# Nanobody variants against a bacterial MbtH domain-containing protein

Target, a bacterial MbtH domain-containing protein: MSWGDETTVFDVVINHEEQYSIWPSYKPIPEGWRAVGRQGPKAECLAYIDEVWTDMRPLSLRRAMEAREAGGDAPAAQ

Starting nanobody (the binder), numbered sequentially like the target: QVQLVETGGGLVQAGGSLRLSCAASGNIFSIYATGWFRQAPGKQRELVAAIDSIGLTAYADSVKGRFTISRDNTKGSVYLQMNSLKPEDTAVYYCAAGSPLFRTDRYDYWGRGTQVTVSS

This is the structural model for those sequences.
């Protein structure tokens, strides 16, 4: 898979589900996303994401699973 | 349970076009990256194209310029427009969803596949 070139500078961006992506720094960041403050070539941005994004479940899913565990009673017969 | 359903496969002559569609139950496409994979007989399954929730796309070198992935958020559907088809594109095409786009080992949801056959 290839996209962008080695000279394109990307922003590392995050959304409200704590999911990460990259975005060309010369374009406006879409609504619902914000820069995390890391920029660079594609490979460096992806390496940063691999380092910091360790629980890849969307935040809403993580919270739903935690609420089920905290609710205590979990028989599948529900 | 999450289901992904592919449609649009079939038989086409070389040089022709097909459009594959992937529909999902629930809000899978608003959360996850979606990819099209293909597997020809005797070969490993390979990623063909992917689109993530920000709209970033990626393509295999073998299809770049011929295939286009797109998403319709209002219908909850992802499409693969396949132009200038070659016999080498013959495969079962699968829709899959996961996170993130560039981690193809993290696609956890898969459709049943749709056959694409390109005759010479």
């Amino acid at each position: 898979m290839s996209w962008g070139d080695e000279t394109t500078v990307f922003d590392v961006v995050i959304n409200h589900e704590e999911q990460y992506s990259i975005w060309p720094s010369y374009k406006p960041i879409p609504e619902g996303w914000r820069a995390v403050g890391r920029q660079g070539p594609k490979a460096e941005c992806l390496a940063y994401i691999d380092e910091v994004w360790t629980d890849m479940r969307p935040l809403s899913l993580r919270r739903a699973m935690e609420a089920r565990e905290a609710g205590g009673d979990a028989p599948a017969a529900q | 349970q999450v289901q992904l359903v592919e449609t649009g496969g079939g038989l086409v002559q070389a040089g022709g076009s097909l459009r594959l569609s992937c529909a999902a139950s629930g809000n899978i496409f608003s959360i996850y990256a979606t990819g099209w994979f293909r597997q020809a007989p005797g070969k490993q399954r390979e990623l063909v194209a992917a689109i993530d929730s920000i709209g970033l796309t990626a393509y295999a070198d073998s299809v770049k310029g011929r295939f286009t992935i797109s998403r319709d958020n209002t219908k909850g559907s992802v499409y693969l427009q396949m132009n200038s088809l070659k016999p080498e594109d013959t495969a079962v095409y699968y829709c899959a969803a996961g996170s993130p786009l560039f981690r193809t080992d993290r696609y956890d949801y898969w459709g049943r596949g749709t056959q694409v056959t390109v005759s010479s």

All structures and changes in binding described here are computed, not measured.

## CDR2, CDR1 and neighbouring contacts

The binder variant D52→T/I54→V/A58→I/Y59→L is set against the running best, initially the starting design, and its predicted binding is inferior. Originally, binder D52 hydrogen-bonds to target S21, I54 packs against target W23, P30 and W33, A58 meets target M1 and W3, and Y59 only grazes the target. The variant cannot be placed reliably. Shortening I54 and removing the D52 carboxylate could both contribute.

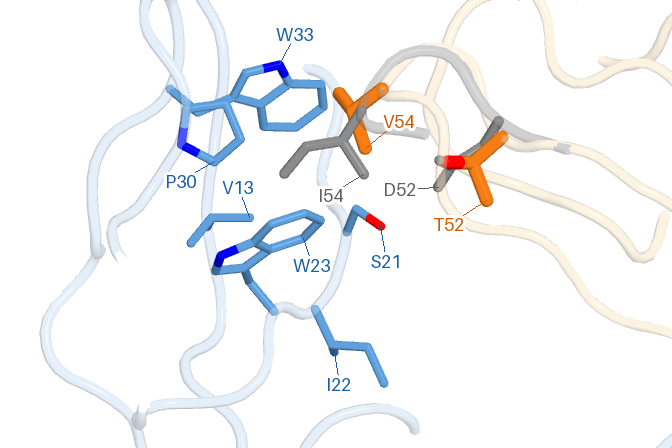
I54→V and D52→T are overlaid on the earlier pose near target S21, W23, P30 and W33, with old side chains gray, new ones orange and target residues blue. In every panel, a dashed line is a polar contact in that particular model; some don't hold up in repeat predictions, and the text doesn't count them.

The Y32→R variant is predicted to bind less well. The binder's tyrosine rests on target P58, a typical pairing of aromatic and proline rings. No dependable pose emerges with arginine, whose charge may be ill suited to this nonpolar spot.

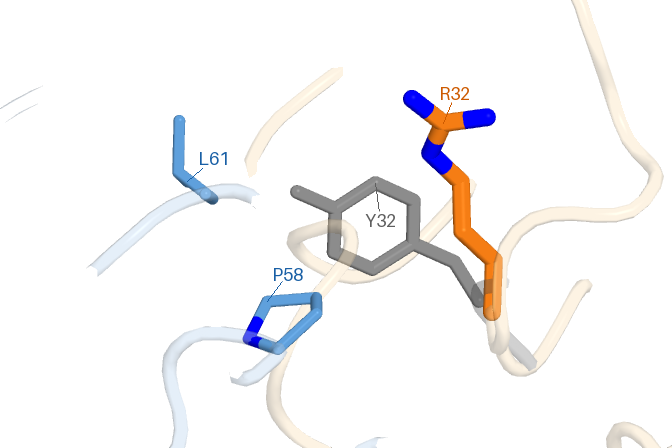
Y32→R is overlaid on the earlier pose beside target P58 and L61.

Relative to the running best, Y32→G makes the predicted interaction neither stronger nor weaker. Glycine gives up target P58 and only brushes target Q19 and M56. The backbone hydrogen bond to target Q19 passes from binder I31 to S30, while binder F102 and R106 lose packing on target I49 and M56, respectively. The tyrosine ring thus seems dispensable, which suggests that arginine is itself a liability. The starting design is retained.

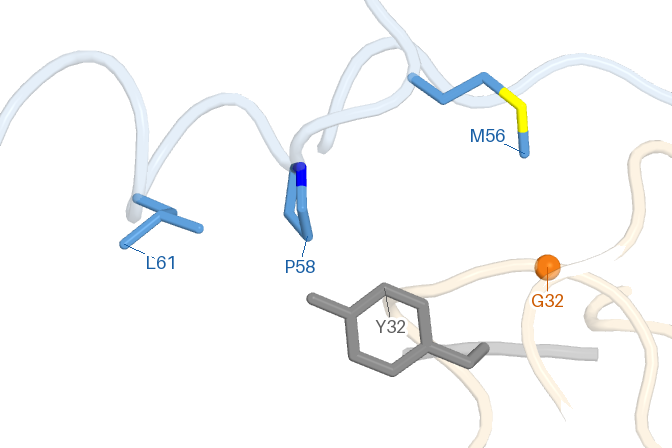
Y32→G is shown with target M56, P58 and L61.

For Y32→V/Y59→G/P100→Q/L101→E, the computed verdict is destabilizing for binding. In CDR3, binder P100 lies against target W53 and M56, and L101 against target W3. Polar and charged replacements plausibly suit these hydrophobic partners poorly, but the new pose is uncertain and the changes at 32 and 59 cannot be excluded.

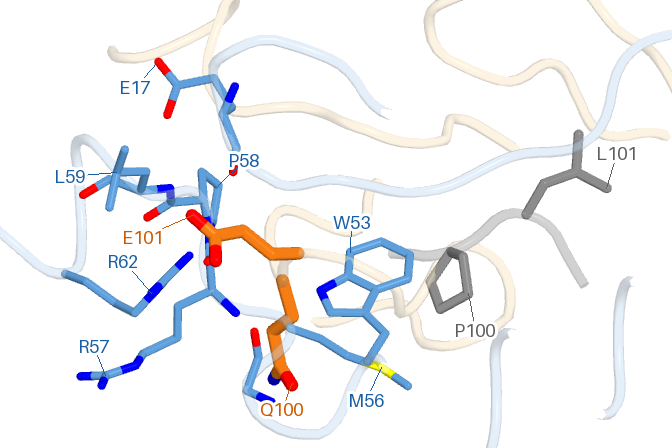
L101→E and P100→Q are overlaid on the earlier pose near target W53, M56, R57 and P58.

## CDR3 and the target helix

In the F102→W variant, the predicted association is much stronger than in the running best. Phenylalanine packs on L46 and I49 of the target helix. Tryptophan keeps these contacts, reaches target W3 and S21, and hydrogen-bonds to target D50. The indole probably fills the site more fully while supplying an NH donor that phenylalanine lacks. This replacement is carried forward.

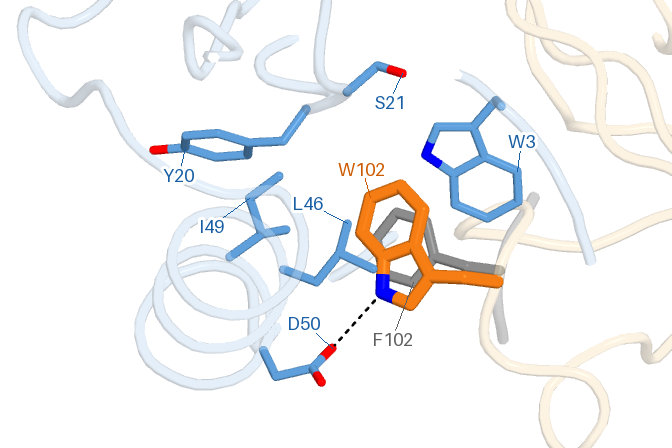
F102→W is shown among target W3, S21, L46, I49 and D50.

## CDR2 and the target's N-terminus

If L56→I/T57→Y/A58→S/Y109→K is tested, it should come out ahead of the running best. Binder residue 56 trades target I22 for target M1, W3 and W23. Where T57 has no lasting contact, Y57 packs on target M1 and S2 and pairs its backbone with target M1 and W3. Binder S58 both touches and hydrogen-bonds to target W3; position 109 stays out of contact.

Elsewhere, binder Y59 and D61 lose hydrogen bonds to target S2, and binder S99 gains one to target Q19 as I31 trades its own for packing. A closer fit to the target's N-terminus is the likely benefit, although no replacement is isolated. All four are carried forward.

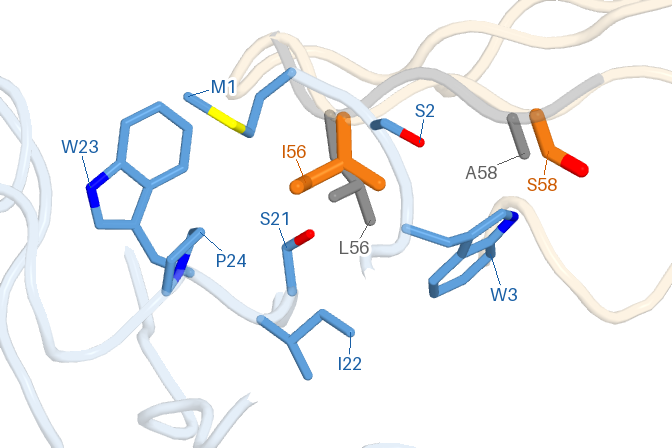
L56→I and A58→S are shown with target M1, S2, W3, I22 and W23.

The I54→F/S58→Y/S99→I variant is set against the running best and proves far inferior in predicted binding. Binder I54 sits among target W23, P30 and W33, S58 bonds to target W3, and S99 bonds to target Q19 beside target W53. Every replacement adds bulk, so crowding is possible, but no trustworthy pose is available to locate it.

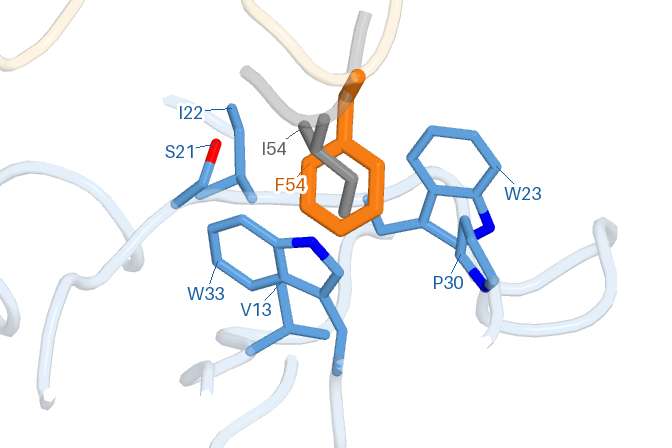
I54→F is shown near target W23, P30 and W33.

## CDR1 and target Q19, W33 and P58

The I31→L/Y32→I/Y59→V variant is expected to bind better. Binder I31 and Y32 both pack on target P58; afterwards, L31 merely skims target Q19 and I32 packs on target W33. Binder S30 takes over the contact with target P58, and the F29 backbone bonds to target Q19 as S99 lets go. Position 59 has no persistent contact either way. The gain may reflect a reseating of CDR1 as a whole, and this variant becomes the running best.

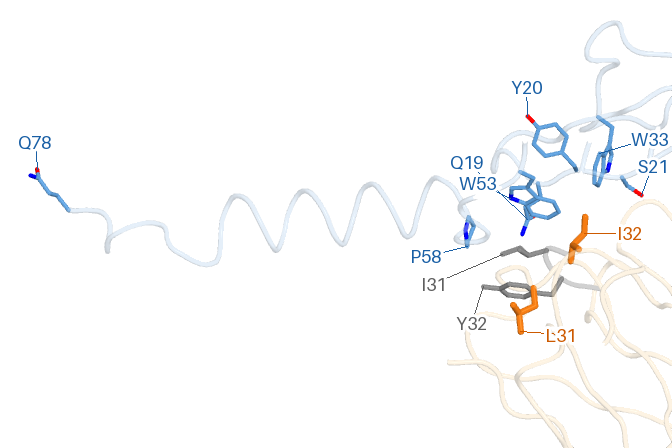
Y32→I and I31→L are shown with target Q19, W33 and P58.

## CDR3 and target W3, D50 and W53

Relative to the running best, F29→Y/S99→V/W102→F makes the predicted interaction much weaker. Binder F29 holds target Q19 through its backbone and S99 touches target W53, but the variant's contacts cannot be assigned. Reverting W102 removes the donor to target D50 and undoes an individually favorable replacement, making it the leading suspect.

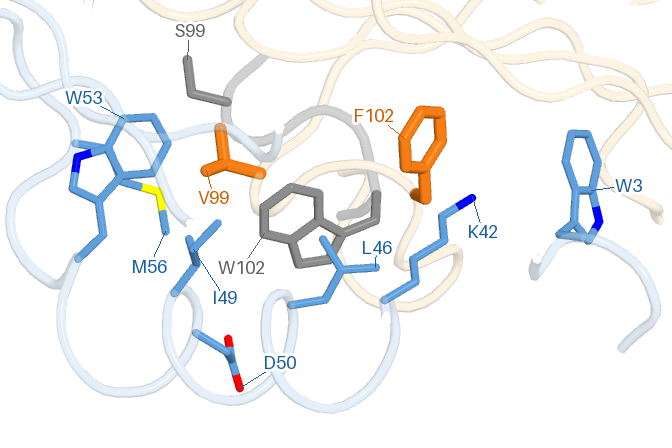
W102→F and S99→V are shown with target W3, L46, I49, D50 and W53.

For G55→L/P100→K/W102→V, the computed verdict is strongly destabilizing for binding, and the pose is unresolved. Binder G55 pairs its backbone with target M1, possibly in a conformation that glycine adopts most easily. Lysine brings charge to the position facing target W53 and M56, and valine has neither the reach nor the donor of W102. Any of these could be responsible.

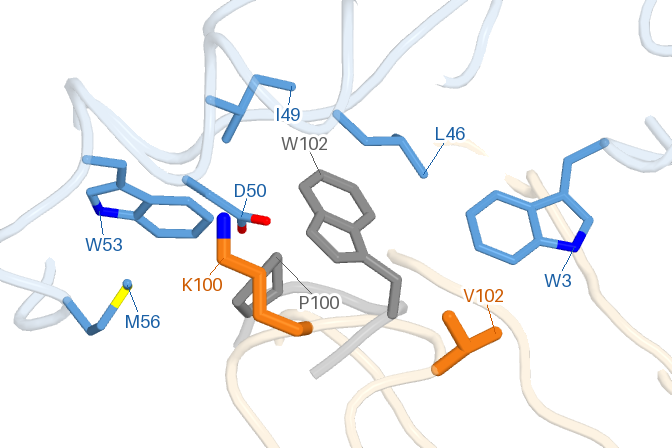
W102→V and P100→K are overlaid on the earlier pose near target L46, I49, D50, W53 and M56.

In the L101→I variant, the predicted association is weaker than in the running best. Both isomers pack on target W3, but binder I32 loses its contact with target W33. Branching nearer the backbone may disturb neighbouring loops, although the local contacts do not explain the decline.

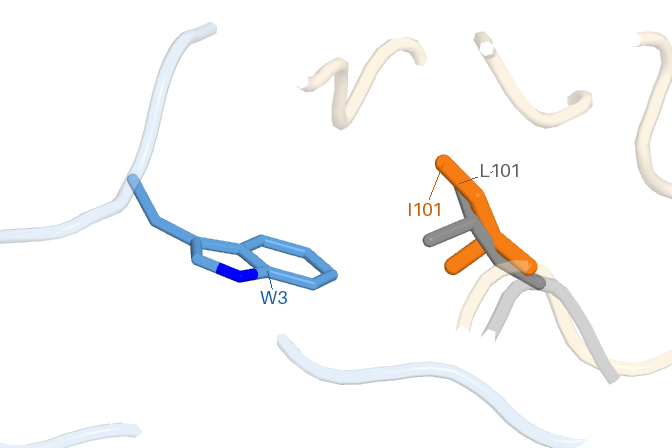
L101→I is shown against target W3.

## CDR2 along the target's N-terminus and strands

If S53→F/Y57→I/S58→P/R106→D is tested, it should fall far behind the running best. Binder S53 and R106 are peripheral, grazing target W33 and M56, whereas Y57 and S58 lie along the target's N-terminus. The model yields no reliable arrangement. Losing the Y57 ring and placing a rigid proline beside its backbone hydrogen bonds may disrupt that pairing.

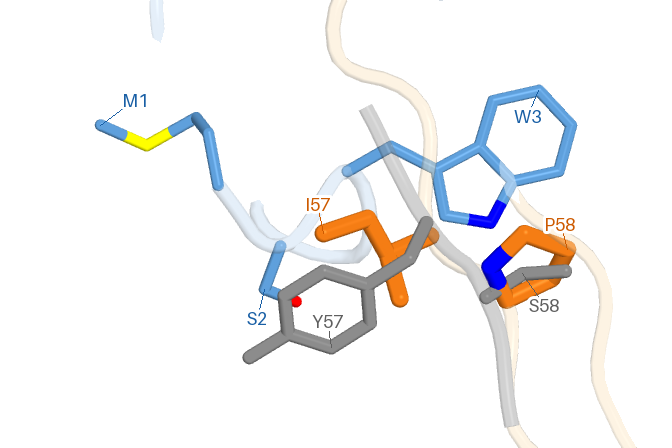
Y57→I and S58→P are overlaid on the earlier pose beside target M1, S2 and W3.

The S58→W variant is set against the running best, and their predicted binding is indistinguishable. By this stage, binder S58 packs on target W3 without a hydrogen bond, and tryptophan does the same. The position apparently has room for bulk but gains nothing from it. Serine is retained.

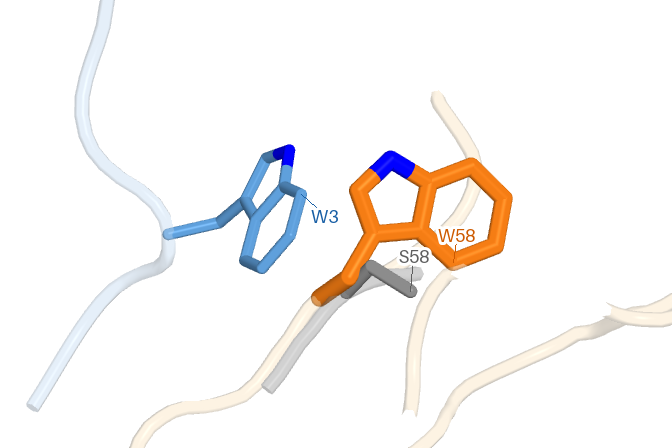
S58→W is shown beside target W3.

The G55→Y/Y57→S/L101→F variant is predicted to bind far less well. Binder positions 55 and 57 lose their backbone pairing with the target's N-terminus, and F101 leaves target W3 to brush target S21. The pose shifts, and binder F29, S30 and I32 lose their contacts. New ones, from binder L31, I54 and R106 to target Q19, S21 and M56, respectively, apparently fail to compensate.

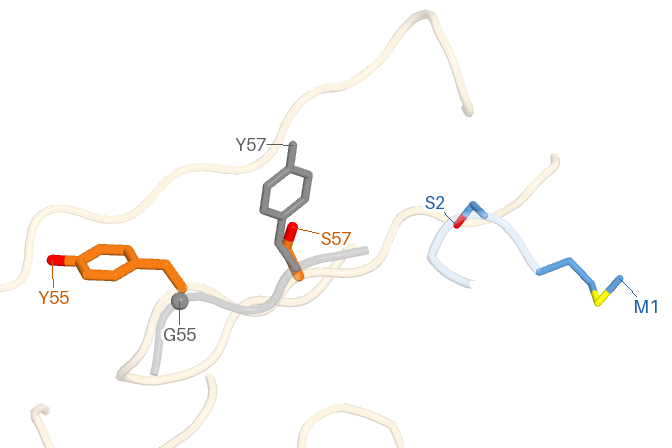
Y57→S and G55→Y are shown with target M1 and S2.

Relative to the running best, D52→E/Y57→W/S99→F/R106→S greatly weakens the predicted interaction. A longer acid may misalign the hydrogen bond from binder position 52 to target S21, and larger rings at 57 and 99 may crowd the target's N-terminus and W53. Without a credible pose, these remain conjectures.

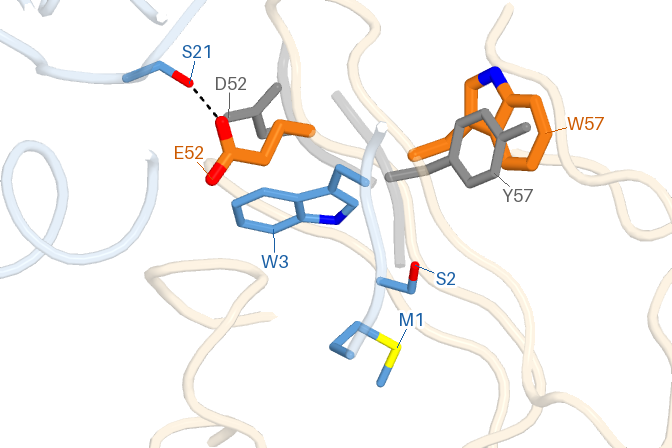
Y57→W and D52→E are shown with target M1, S2, W3 and S21.

For I32→T/G55→D/S58→F, the computed verdict is strongly destabilizing for binding, with no well-defined placement. Threonine makes the binder's contact with target W33 more polar, and aspartate replaces the flexible glycine bonded to target M1. Because position 58 tolerates tryptophan, these two are likelier causes than phenylalanine.

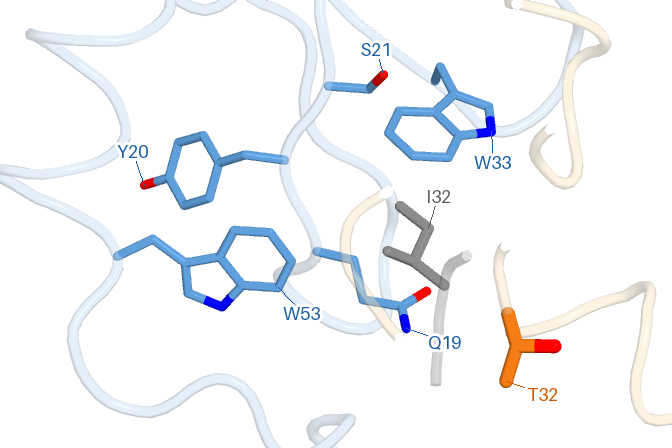
I32→T is shown near target Q19, S21 and W33.

In the Y57→N/P100→A/L101→V variant, the predicted association is much weaker than in the running best. Binder N57 and A100 keep only slight contact with target M1 and W53, respectively, and V101 no longer reaches target W3. Binder G55 and I56 also release target M1, and I56 leaves target W3, while I32 gains packing on target Q19. The smaller side chains seem to loosen CDR2 and CDR3 together.

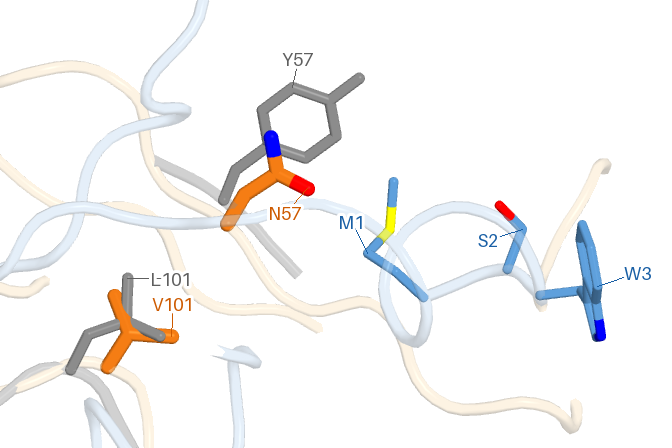
Y57→N and L101→V are shown with target M1, S2 and W3.

If I54→F/Y57→S/W102→Y is tested, it should finish well behind the running best. Phenylalanine may overfill the binder I54 site at target W23, P30 and W33, serine lacks the ring that covers target M1 and S2, and tyrosine presents its donor differently from the indole bonded to target D50. The pose is too uncertain to separate these effects.

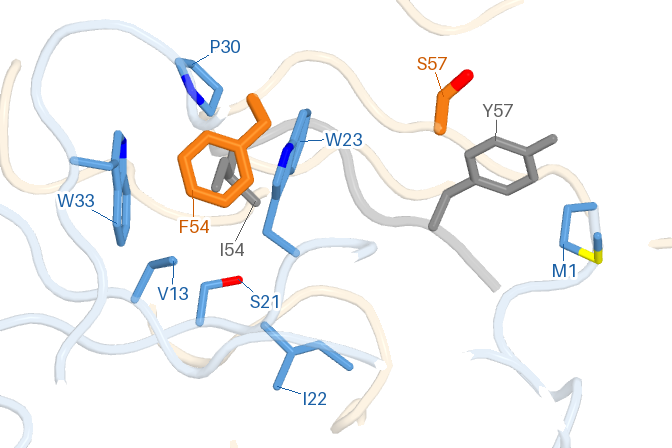
I54→F and Y57→S are shown with target M1, W23, P30 and W33.

The I56→S variant is set against the running best, and its predicted binding is markedly inferior. Binder I56 bridges target M1, W3 and W23. Serine keeps only target W3 and adds a hydrogen bond to the backbone of target I22. That bond appears to be a poor exchange for the lost hydrophobic packing.

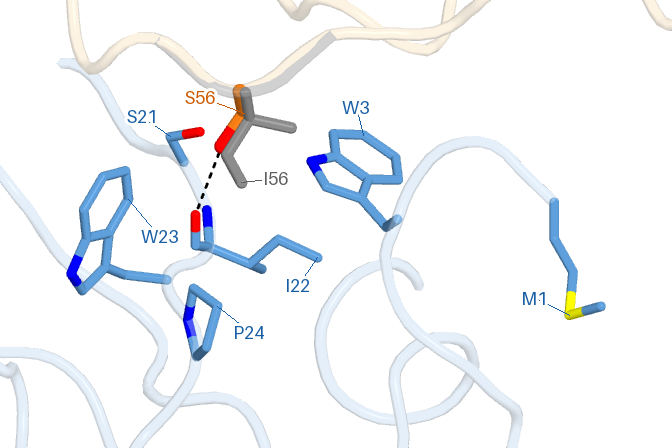
I56→S is shown with target M1, W3, I22 and W23.

## The interface as a whole

The best design carries I31→L/Y32→I/L56→I/T57→Y/A58→S/Y59→V/F102→W/Y109→K. It has a confidently modelled interface and is predicted to bind far better than the starting nanobody.

Final sequence: QVQLVETGGGLVQAGGSLRLSCAASGNIFSLIATGWFRQAPGKQRELVAAIDSIGIYSVADSVKGRFTISRDNTKGSVYLQMNSLKPEDTAVYYCAAGSPLWRTDRYDKWGRGTQVTVSS

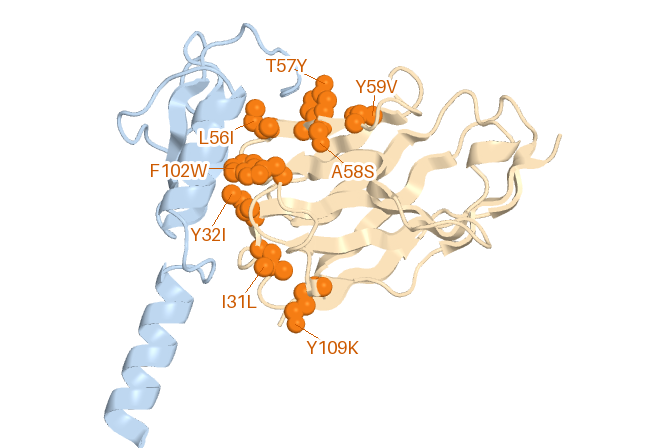
The final complex is shown with the target pale blue, the binder pale orange and side chains that differ from the start as orange spheres.

The predictions favor hydrophobic coverage of the target's tryptophans and helix, supported by well-placed hydrogen bonds. Single replacements give the clearest evidence. Binder position 102 prefers tryptophan, which spans target W3, L46 and I49 and bonds to target D50. Position 56 favors an aliphatic side chain such as isoleucine against target M1, W3 and W23, and position 101 prefers leucine to isoleucine at target W3.

Combined replacements suggest, less firmly, keeping binder G55 and Y57 along the target's N-terminus, D52 at target S21, I54 among target W23, P30 and W33, and a small S99 with P100 at target W53. In CDR1, the favored arrangement puts I32 on target W33, S30 on target P58 and the F29 backbone at target Q19. Position 58 accepts either serine or tryptophan.

The predictions disfavor arginine at binder position 32 and serine at 56, even though the latter gains a hydrogen bond. With the caveat that they occur only in combinations, they also argue against charge at 100 or 101, smaller residues at 102, phenylalanine at 54, and replacing G55 or Y57.